# Substitutions in a minibinder against a HigA antidote protein

The target is an addiction module antidote protein of the HigA family, from Betaproteobacteria.

Target sequence: MIVATSNPALGAGTSKGPRLFFRRRAPLHPGRFLDSRFLKPLAISQDKLASALGISRRRVNELVRGRRAISADTALRLGRYFDTGPEFWLGLQQAWDNYLAWRAWHQGHVAAEPRFREDPAR

Starting binder sequence: MTPEEKIARLLELIEDFISFVKDFLRVADKIIKEDANDPKTQAFVKTMKEDIAEDIPGFIDLLKEVLQ

Backbone model:
Amino acid sequence: MIVATSNPALGAGTSKGPRLFFRRRAPLHPGRFLDSRFLKPLAISQDKLASALGISRRRVNELVRGRRAISADTALRLGRYFDTGPEFWLGLQQAWDNYLAWRAWHQGHVAAEPRFREDPAR
Amino acid sequence: MTPEEKIARLLELIEDFISFVKDFLRVADKIIKEDANDPKTQAFVKTMKEDIAEDIPGFIDLLKEVLQ
């Protein structure tokens, strides 16, 4: 029997973070999460967030539209502003990136380059 | 999976979920202390509760899958 399934997100060890459950459902893009879970409920405008973070309104708009990744620098700024720490935002971004990679592998868009996991010697 | 590997996997999943909930609770605590009666604070807390509740069925499914 050939095990054809390769899913690094399902077989990998776990890491600590706020959004590690993408394996069962698609995660939100972290910028859409920021908008829907923080900005809208708290009535924080994109202008206010841009000013508070010290980044352009355009960068904020691209984040909330899901067109820009949360960089480490932006995660630090968000973590300080919302008092979550940067790991909260980096975890959301990691979950999104892992989901995209997993989807690409299942669609055959990435050549399979499995880590050495063969153990014929038993 | 061996029973030992299943237990380790369960603990990993539980730790990840607890870490997630703790981060949300820390943010909610600070916002509530600023103004618990503010409609914006109430909206944020409601959204947080709904987000956590939305994750619970999937988390349970992951636990069941490991226990198979």
């Amino acid at each position: 029997m050939i095990v054809a399934t390769s899913n690094p997100a399902l077989g990998a060890g776990t890491s600590k973070g706020p959004r590690l459950f993408f394996r069962r459902r698609a995660p939100l893009h972290p910028g859409r999460f920021l908008d829907s879970r923080f900005l809208k409920p708290l009535a924080i405008s994109q202008d206010k967030l841009a000013s508070a973070l010290g980044i352009s309104r355009r960068r904020v708009n691209e984040l909330v539209r899901g067109r820009r990744a949360i960089s480490a620098d932006t995660a630090l700024r968000l973590g300080r502003y919302f008092d979550t720490g940067p790991e909260f935002w980096l975890g959301l971004q990691q979950a999104w990136d892992n989901y995209l990679a997993w989807r690409a592998w299942h669609q055959g868009h990435v050549a399979a380059e499995p880590r050495f996991r063969e153990d014929p010697a038993r | 999976m061996t029973p030992e590997e299943k237990i380790a996997r369960l603990l990993e999943l539980i730790e990840d979920f607890i870490s997630f909930v703790k981060d949300f609770l820390r943010v909610a605590d600070k916002i509530i202390k600023e103004d618990a009666n503010d409609p914006k604070t109430q909206a944020f807390v409601k959204t947080m509760k709904e987000d956590i509740a939305e994750d619970i069925p999937g988390f349970i499914d992951l636990l069941k899958e490991v226990l198979q």

All structures and effects on binding described here are computed rather than measured, and each outcome reflects how a predictive model judges the interface.

## Contacts along the two binder helices

Trial 1. What does tryptophan in place of Phe44 do in the binder's second helix?

Prediction: It is harmful. Phe44 rests against the target's Phe38 and Leu42, while the variant cannot be placed on the target with confidence. The larger double ring may be too bulky for this hydrophobic spot. The starting design remains the incumbent, the best design so far.

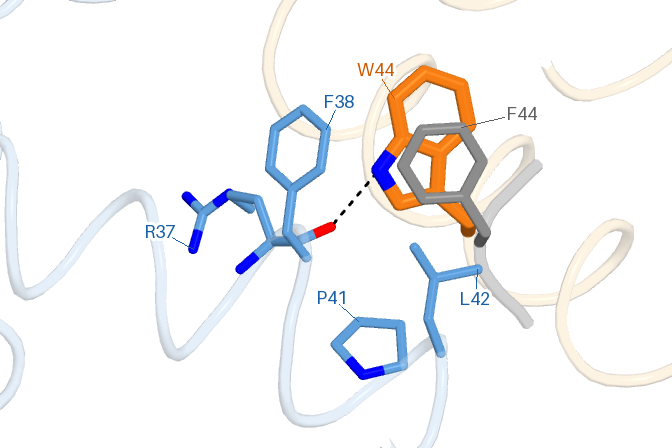
Tryptophan (orange) in place of the binder's Phe44 (gray), with target residues Arg37, Phe38, Pro41 and Leu42 in blue. These views use one predicted model apiece and draw its polar contacts as dashes; only those that persist from model to model count as bonds in the text.

Trial 2. How does histidine in place of Arg9, early in the first helix, fare?

Prediction: The variant ranks lower. Arg9 only grazes the target's Thr14, and the histidine version has no reliable pose. So faint a contact does not explain the loss.

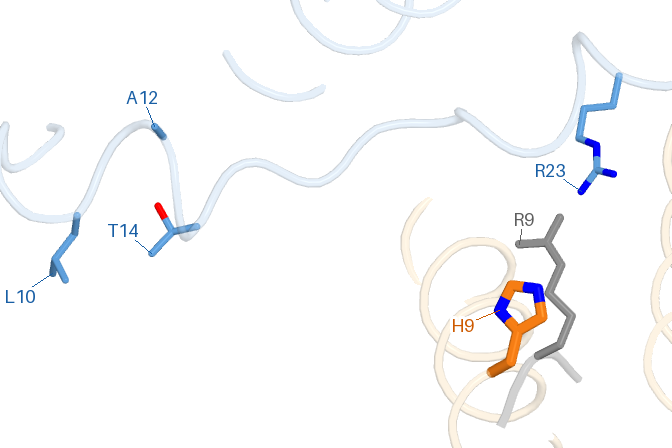
Histidine in place of Arg9, with the target's Leu10, Ala12, Thr14 and Arg23.

Trial 3. What about histidine in place of Lys30 together with aspartate in place of Leu62?

Prediction: Computed binding goes down. In the incumbent, Lys30 on the first helix forms a salt bridge with the target's Asp83, and Leu62 on the second lies against the target's Phe21. The variant's placement is uncertain. Losing either the positive charge or the hydrophobic side chain could be responsible.

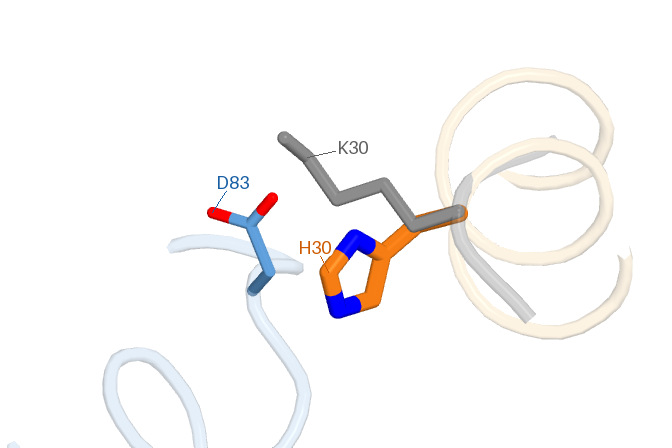
Histidine in place of Lys30, overlaid on the incumbent's pose beside the target's Asp83.

Trial 4. What happens with tyrosine in place of Asp51, midway along the second helix?

Prediction: The substitution is deleterious. Asp51 pairs with the positive charge of the target's Arg37, and no dependable complex emerges with tyrosine. The ring removes a charge and adds bulk, and this trial cannot separate those effects.

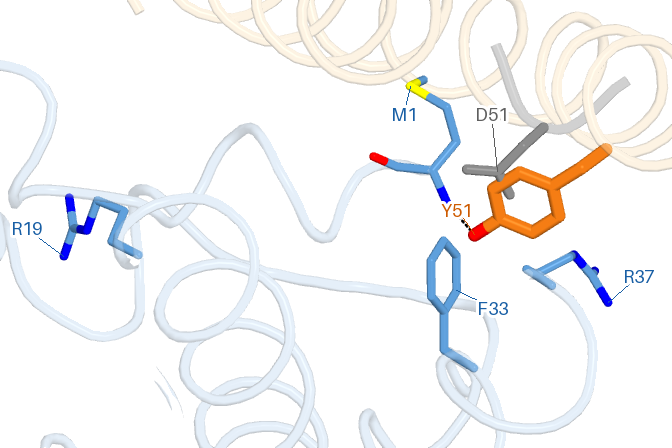
Tyrosine in place of Asp51, with the target's Met1, Arg19, Phe33 and Arg37.

Trial 5. And tyrosine in place of Asp55, one turn farther along?

Prediction: This design ranks below the incumbent. Asp55 makes a salt bridge to the target's Arg25, which an uncharged tyrosine cannot reproduce. That is a plausible cause, although the variant's own contacts are too uncertain to read.

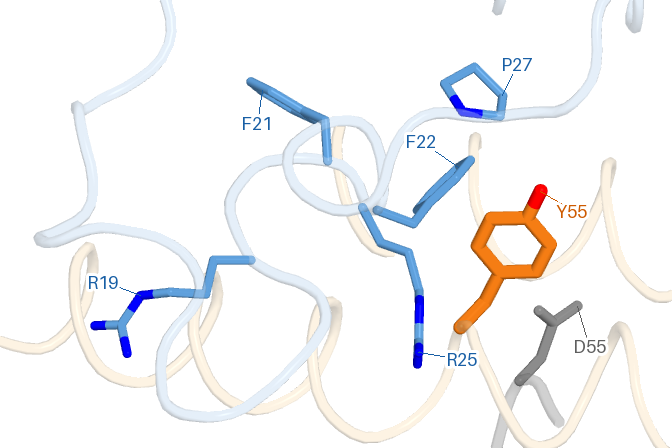
Tyrosine in place of Asp55, with the target's Arg19, Phe21, Phe22 and Arg25.

Trial 6. What is the effect of asparagine in place of Lys30?

Prediction: It is harmful, and the binder has no trustworthy placement. Asparagine is shorter than lysine and neutral, so it would give up the salt bridge to the target's Asp83. A long, positive side chain here appears useful to the starting design, which is still the incumbent.

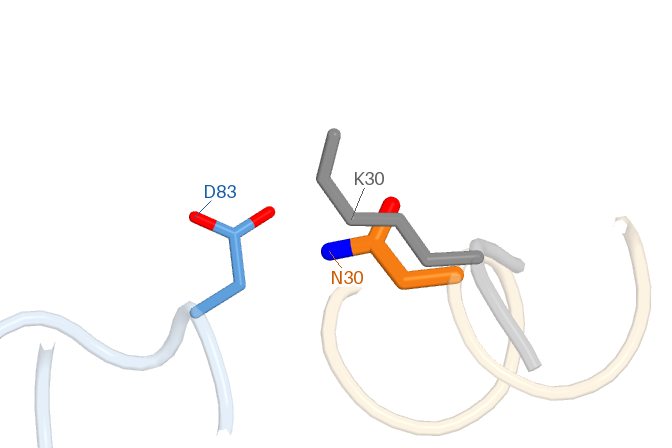
Asparagine in place of Lys30, overlaid on the incumbent's pose beside the target's Asp83.

Trial 7. How do valine in place of Thr47 and glutamine in place of Leu62, both in the second helix, fare together?

Prediction: Computed binding goes up sharply. Val47 sits against the target's Arg37 and Pro41, as threonine does. Residue 62 moves from the target's Phe21 to Phe22, and the binder's pose shifts.

Valine resembles threonine in shape but has a methyl group where threonine has a hydroxyl, which may better suit the proline ring and the hydrocarbon stretch of arginine. Neither substitution is tested alone, so neither can take the credit. Both are carried forward in the new incumbent.

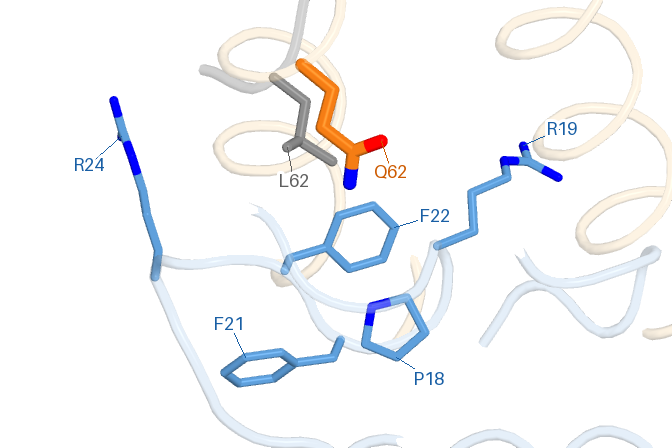
Glutamine in place of Leu62, with the target's Pro18, Arg19, Phe21, Phe22 and Arg24.

Trial 8. What does aspartate in place of Glu54 do in the second helix?

Prediction: It is strongly deleterious. Glu54 lies along the target's Arg25 and forms a salt bridge with it, whereas the variant finds no convincing pose. Aspartate keeps the charge but is one methylene group shorter, which suggests that reach matters here.

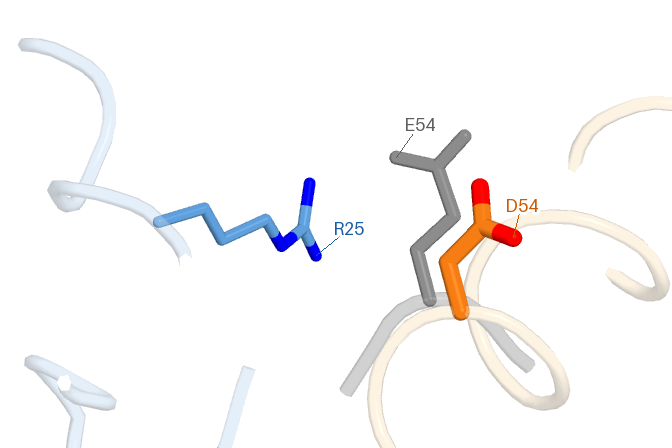
Aspartate in place of Glu54, overlaid on the incumbent's pose beside the target's Arg25.

## The target's hydrophobic patch

Trial 9. What comes of tryptophan in place of Phe24, in the first helix?

Prediction: The substitution is beneficial. Phe24 touches the target's Phe33, Arg37 and Phe38, and tryptophan keeps those partners while also reaching Phe88. Its broader ring probably covers this aromatic cluster more fully.

Elsewhere, the binder's Asp61 gains contact with the target's Arg23, while its Phe44 and Gln62 lose contact with the target's Arg37 and Phe22, respectively. Trp24 joins the incumbent.

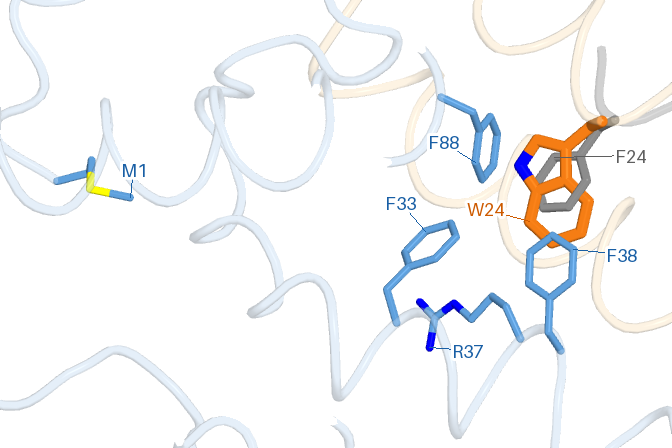
Tryptophan in place of Phe24, with the target's Phe33, Arg37, Phe38 and Phe88.

Trial 10. How does the second helix respond to leucine in place of Ala43?

Prediction: The design ranks far lower. Alanine's methyl group meets the target's Pro41, and with leucine the complex cannot be modelled confidently. The surfaces may be too close here to admit a larger side chain.

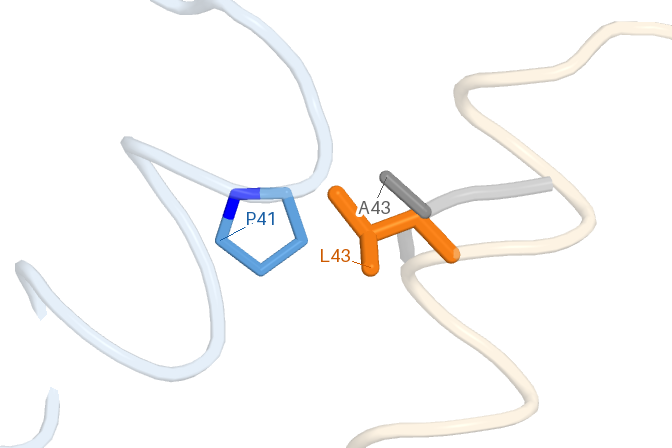
Leucine in place of Ala43, with the target's Pro41.

Trial 11. What about leucine in place of Ile31, late in the first helix?

Prediction: It is very helpful. Both isomers contact the target's Leu42. With leucine, the binder's Glu54 gains packing against the target's Arg25, and its Arg26 loses packing against the target's Thr84.

Leucine branches farther from the backbone and generally favors helices more than isoleucine does, so it may settle more comfortably here. The contacts alone do not explain so large a gain. Leu31 is carried forward.

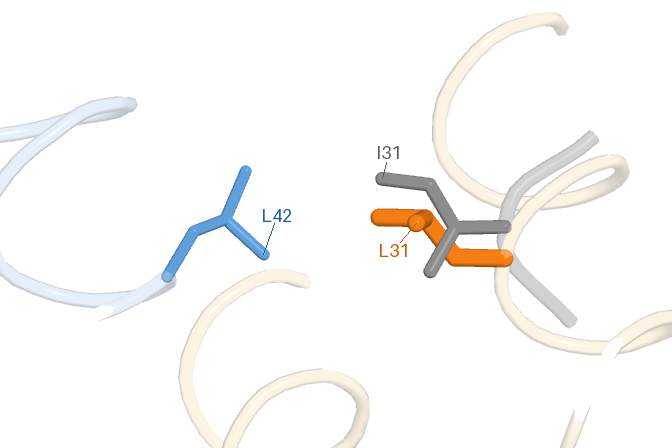
Leucine in place of Ile31, with the target's Leu42.

Trial 12. What follows from leucine in place of Val27 combined with alanine in place of Lys40?

Prediction: Computed binding drops steeply. On the first helix, Leu27 keeps valine's contact with the target's Phe38 and adds Phe82. On the second, Ala40 keeps lysine's contact with the target's Leu42 but loses Ala43. The binder's Leu31 also parts from Leu42.

Crowding at position 27 or lost reach at position 40 could be the cause. An added hydrophobic contact does not guarantee a higher rank.

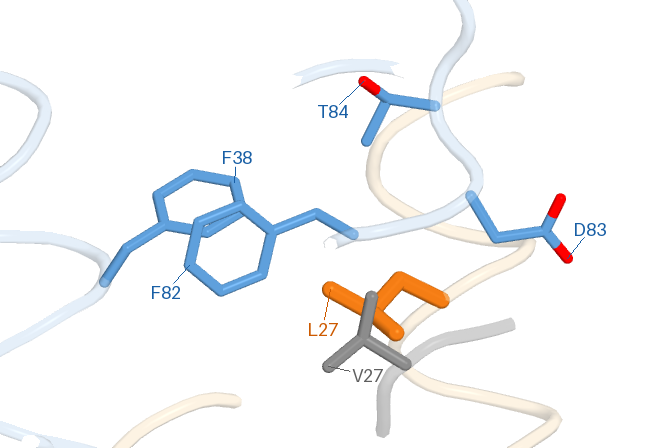
Leucine in place of Val27, with the target's Phe38, Phe82, Asp83 and Thr84.

Trial 13. How does proline in place of Leu31 fare?

Prediction: It is very harmful. Leucine's contact with the target's Leu42 disappears, and proline finds no lasting partner. The binder shifts: its Val27 and Phe44 pick up the target's Thr84 and Arg37, respectively, but its Phe20 leaves the target's Phe33, Phe88 and Leu92. Proline cannot donate a backbone hydrogen bond and may distort the first helix, which would account for losses well away from the substitution.

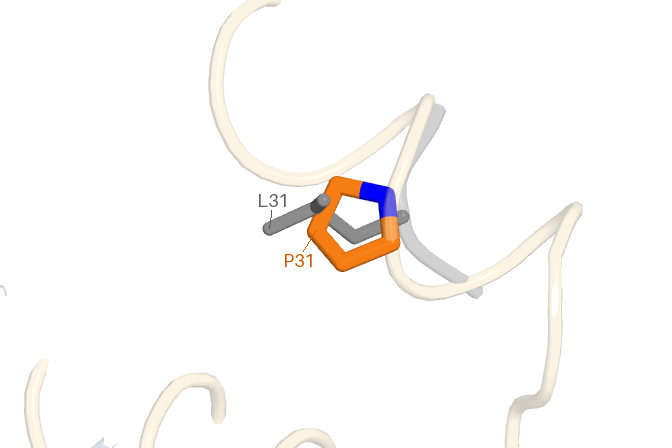
Proline in place of Leu31, with the earlier binder overlaid on the new pose and no target residue near enough to draw.

## The periphery and the surface around the target's Leu42

Trial 14. What do proline in place of Asp16 and alanine in place of Glu65 do together?

Prediction: The pair is neutral, and the incumbent stays. Position 16, in the first helix, has no consistent target contact with either side chain. At the end of the second helix, alanine gives up Glu65's salt bridge to the target's Arg23.

In a shifted pose, the binder's Asp51 and Asp55 form hydrogen bonds to the backbone of the target's Met1 and Ile2, respectively, while its Val27 leaves the target's Phe38. These gains and losses may offset each other.

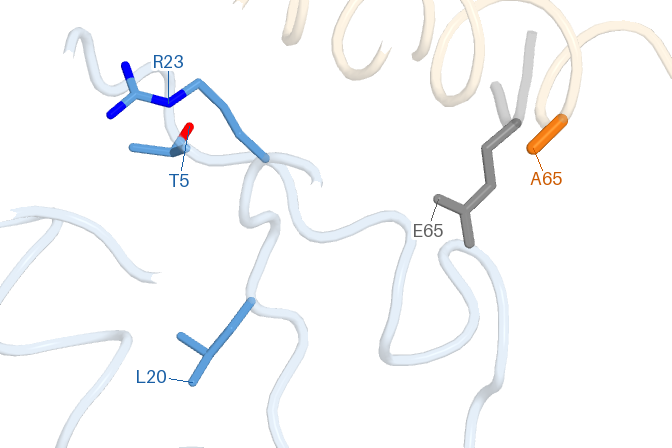
Alanine in place of Glu65, with the target's Thr5, Leu20 and Arg23.

Trial 15. What is the effect of glutamate in place of Leu31?

Prediction: The variant ranks far below the incumbent and has no reliable placement. Leucine offers the target's Leu42 a nonpolar partner, whereas a carboxylate is costly to remove from water. Taken together, the variants at position 31 suggest a need for a side chain that is both hydrophobic and well suited to a helix.

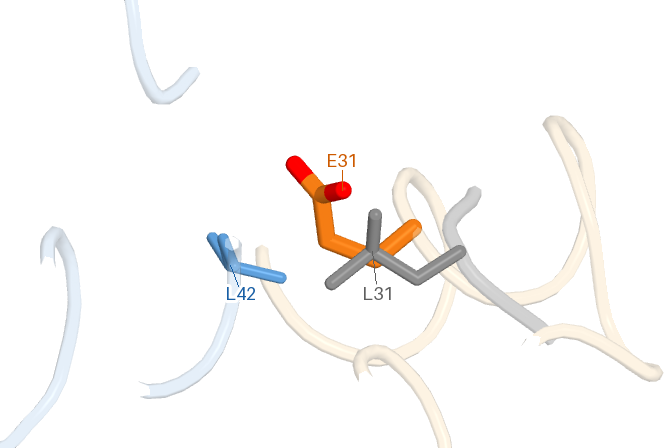
Glutamate in place of Leu31, with the target's Leu42.

Trial 16. What happens with tyrosine in place of Phe44?

Prediction: Computed binding goes down. Tyrosine still meets the target's Phe38 and Leu42, but the binder's Trp24 loses the target's Phe38 and Phe88, and its Leu31 loses Leu42. A new contact between the binder's Phe17 and the target's Phe21 does not compensate. The added hydroxyl seems to unsettle the surrounding packing.

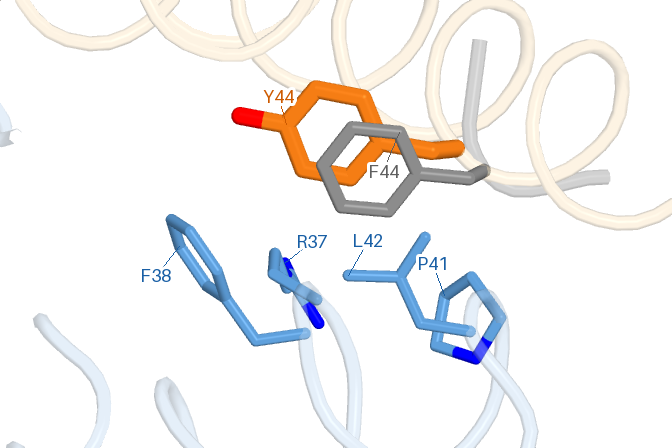
Tyrosine in place of Phe44, with the target's Arg37, Phe38, Pro41 and Leu42.

Trial 17. And isoleucine in place of Phe44?

Prediction: It is strongly deleterious, leaving the binder's position unresolved. Isoleucine is hydrophobic but lacks the flat ring that phenylalanine lays against the target's Phe38 and Leu42. Since tryptophan and tyrosine also rank lower, this site appears to select for phenylalanine's particular size, shape and lack of polarity.

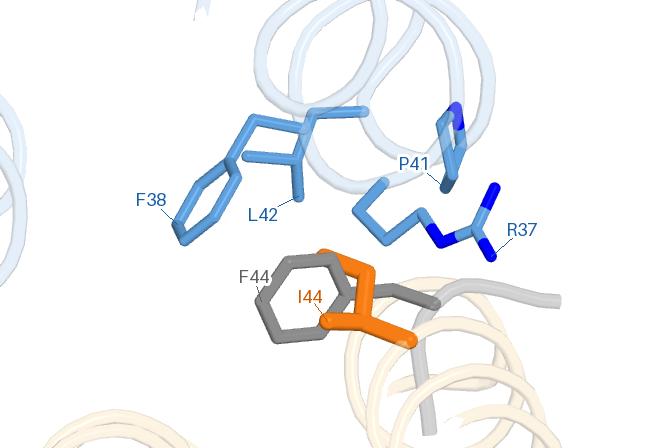
Isoleucine in place of Phe44, with the target's Arg37, Phe38, Pro41 and Leu42.

## Charged positions in and beside the interface

Trial 18. What does glycine in place of Asp51 do?

Prediction: It is harmless but brings no gain, so Asp51 stays. In the incumbent, Asp51 forms salt bridges with the target's Arg25 and Arg37, while glycine only brushes Arg37. The binder repositions, with its Glu54 and Asp55 now bridging to Arg37 and its Phe44 reaching the target's Pro41. Meanwhile, Glu54 leaves the target's Arg25, and Leu31 leaves the target's Leu42.

Neighboring acids apparently cover for the missing charge. Tyrosine's harm here may therefore owe more to bulk, although that trial uses the starting design.

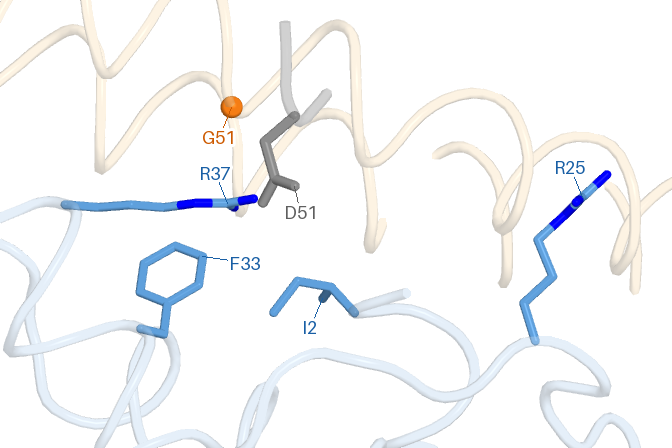
Glycine in place of Asp51, with the target's Ile2, Arg25, Phe33 and Arg37.

Trial 19. How does lysine in place of Arg9 fare?

Prediction: The design ranks about level with the incumbent, which is retained. The pose shifts, but neither side chain holds a stable contact with the target. Lysine preserves a positive charge that histidine largely lacks, though the contacts do not show why that would matter.

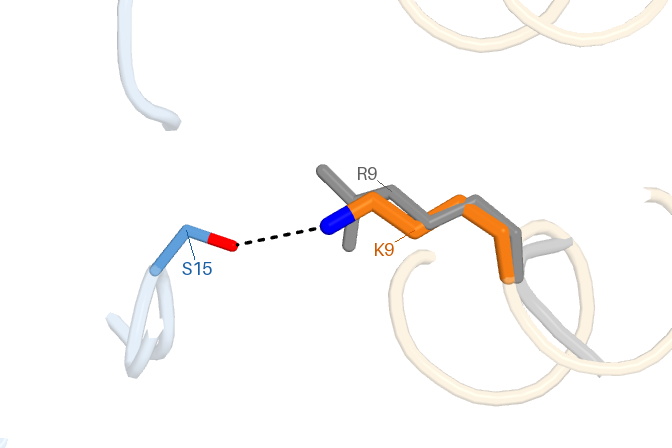
Lysine in place of Arg9 near the target's Ser15, with the earlier binder overlaid on the new pose.

## The whole interface

The best design overall comes from trial 11 and ranks far higher than the start, with a confidently predicted interface. It carries tryptophan in place of Phe24, leucine in place of Ile31, valine in place of Thr47 and glutamine in place of Leu62.

Final binder sequence: MTPEEKIARLLELIEDFISFVKDWLRVADKLIKEDANDPKTQAFVKVMKEDIAEDIPGFIDQLKEVLQ

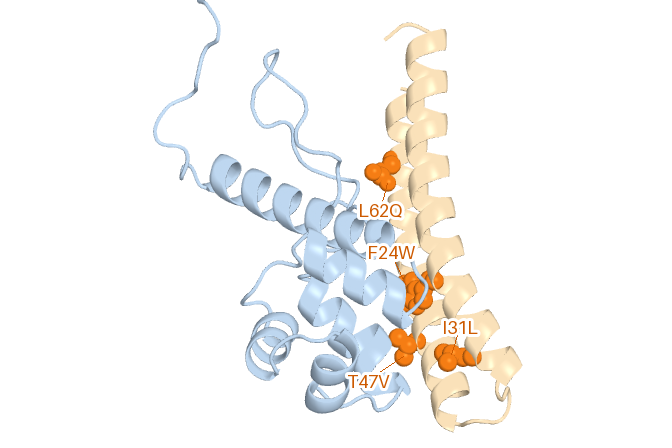
The final complex, with the target in pale blue, the binder in pale orange and side chains that differ from the start as orange spheres.

What does this target want from a binder?

The predictions favor a closely fitted hydrophobic face. On the binder's first helix, Phe20 and the broad ring of Trp24 together cover the target's Phe33, Phe38, Phe88 and Leu92, with Val27 beside Phe38 and Leu31 against the target's Leu42. Nearby, the binder's Arg26 forms hydrogen bonds to the target's backbone at Asp83 and Thr84. On the second helix, the predictions favor phenylalanine at position 44 and a small alanine at 43. Nonpolar Val47, beside the target's Pro41, is supported only jointly with Gln62.

They also favor acidic side chains along the second helix, facing the target's Arg23, Arg24, Arg25 and Arg37. Binder position 54 appears to need glutamate's length, and aspartate outranks tyrosine at 55. The charges at 51 and 65 seem dispensable when the pose can adjust.

The substitutions to avoid, by these predictions, are bulky side chains at binder positions 43 and 51, proline or glutamate at 31, a shorter acid at 54, and even close relatives of phenylalanine at 44.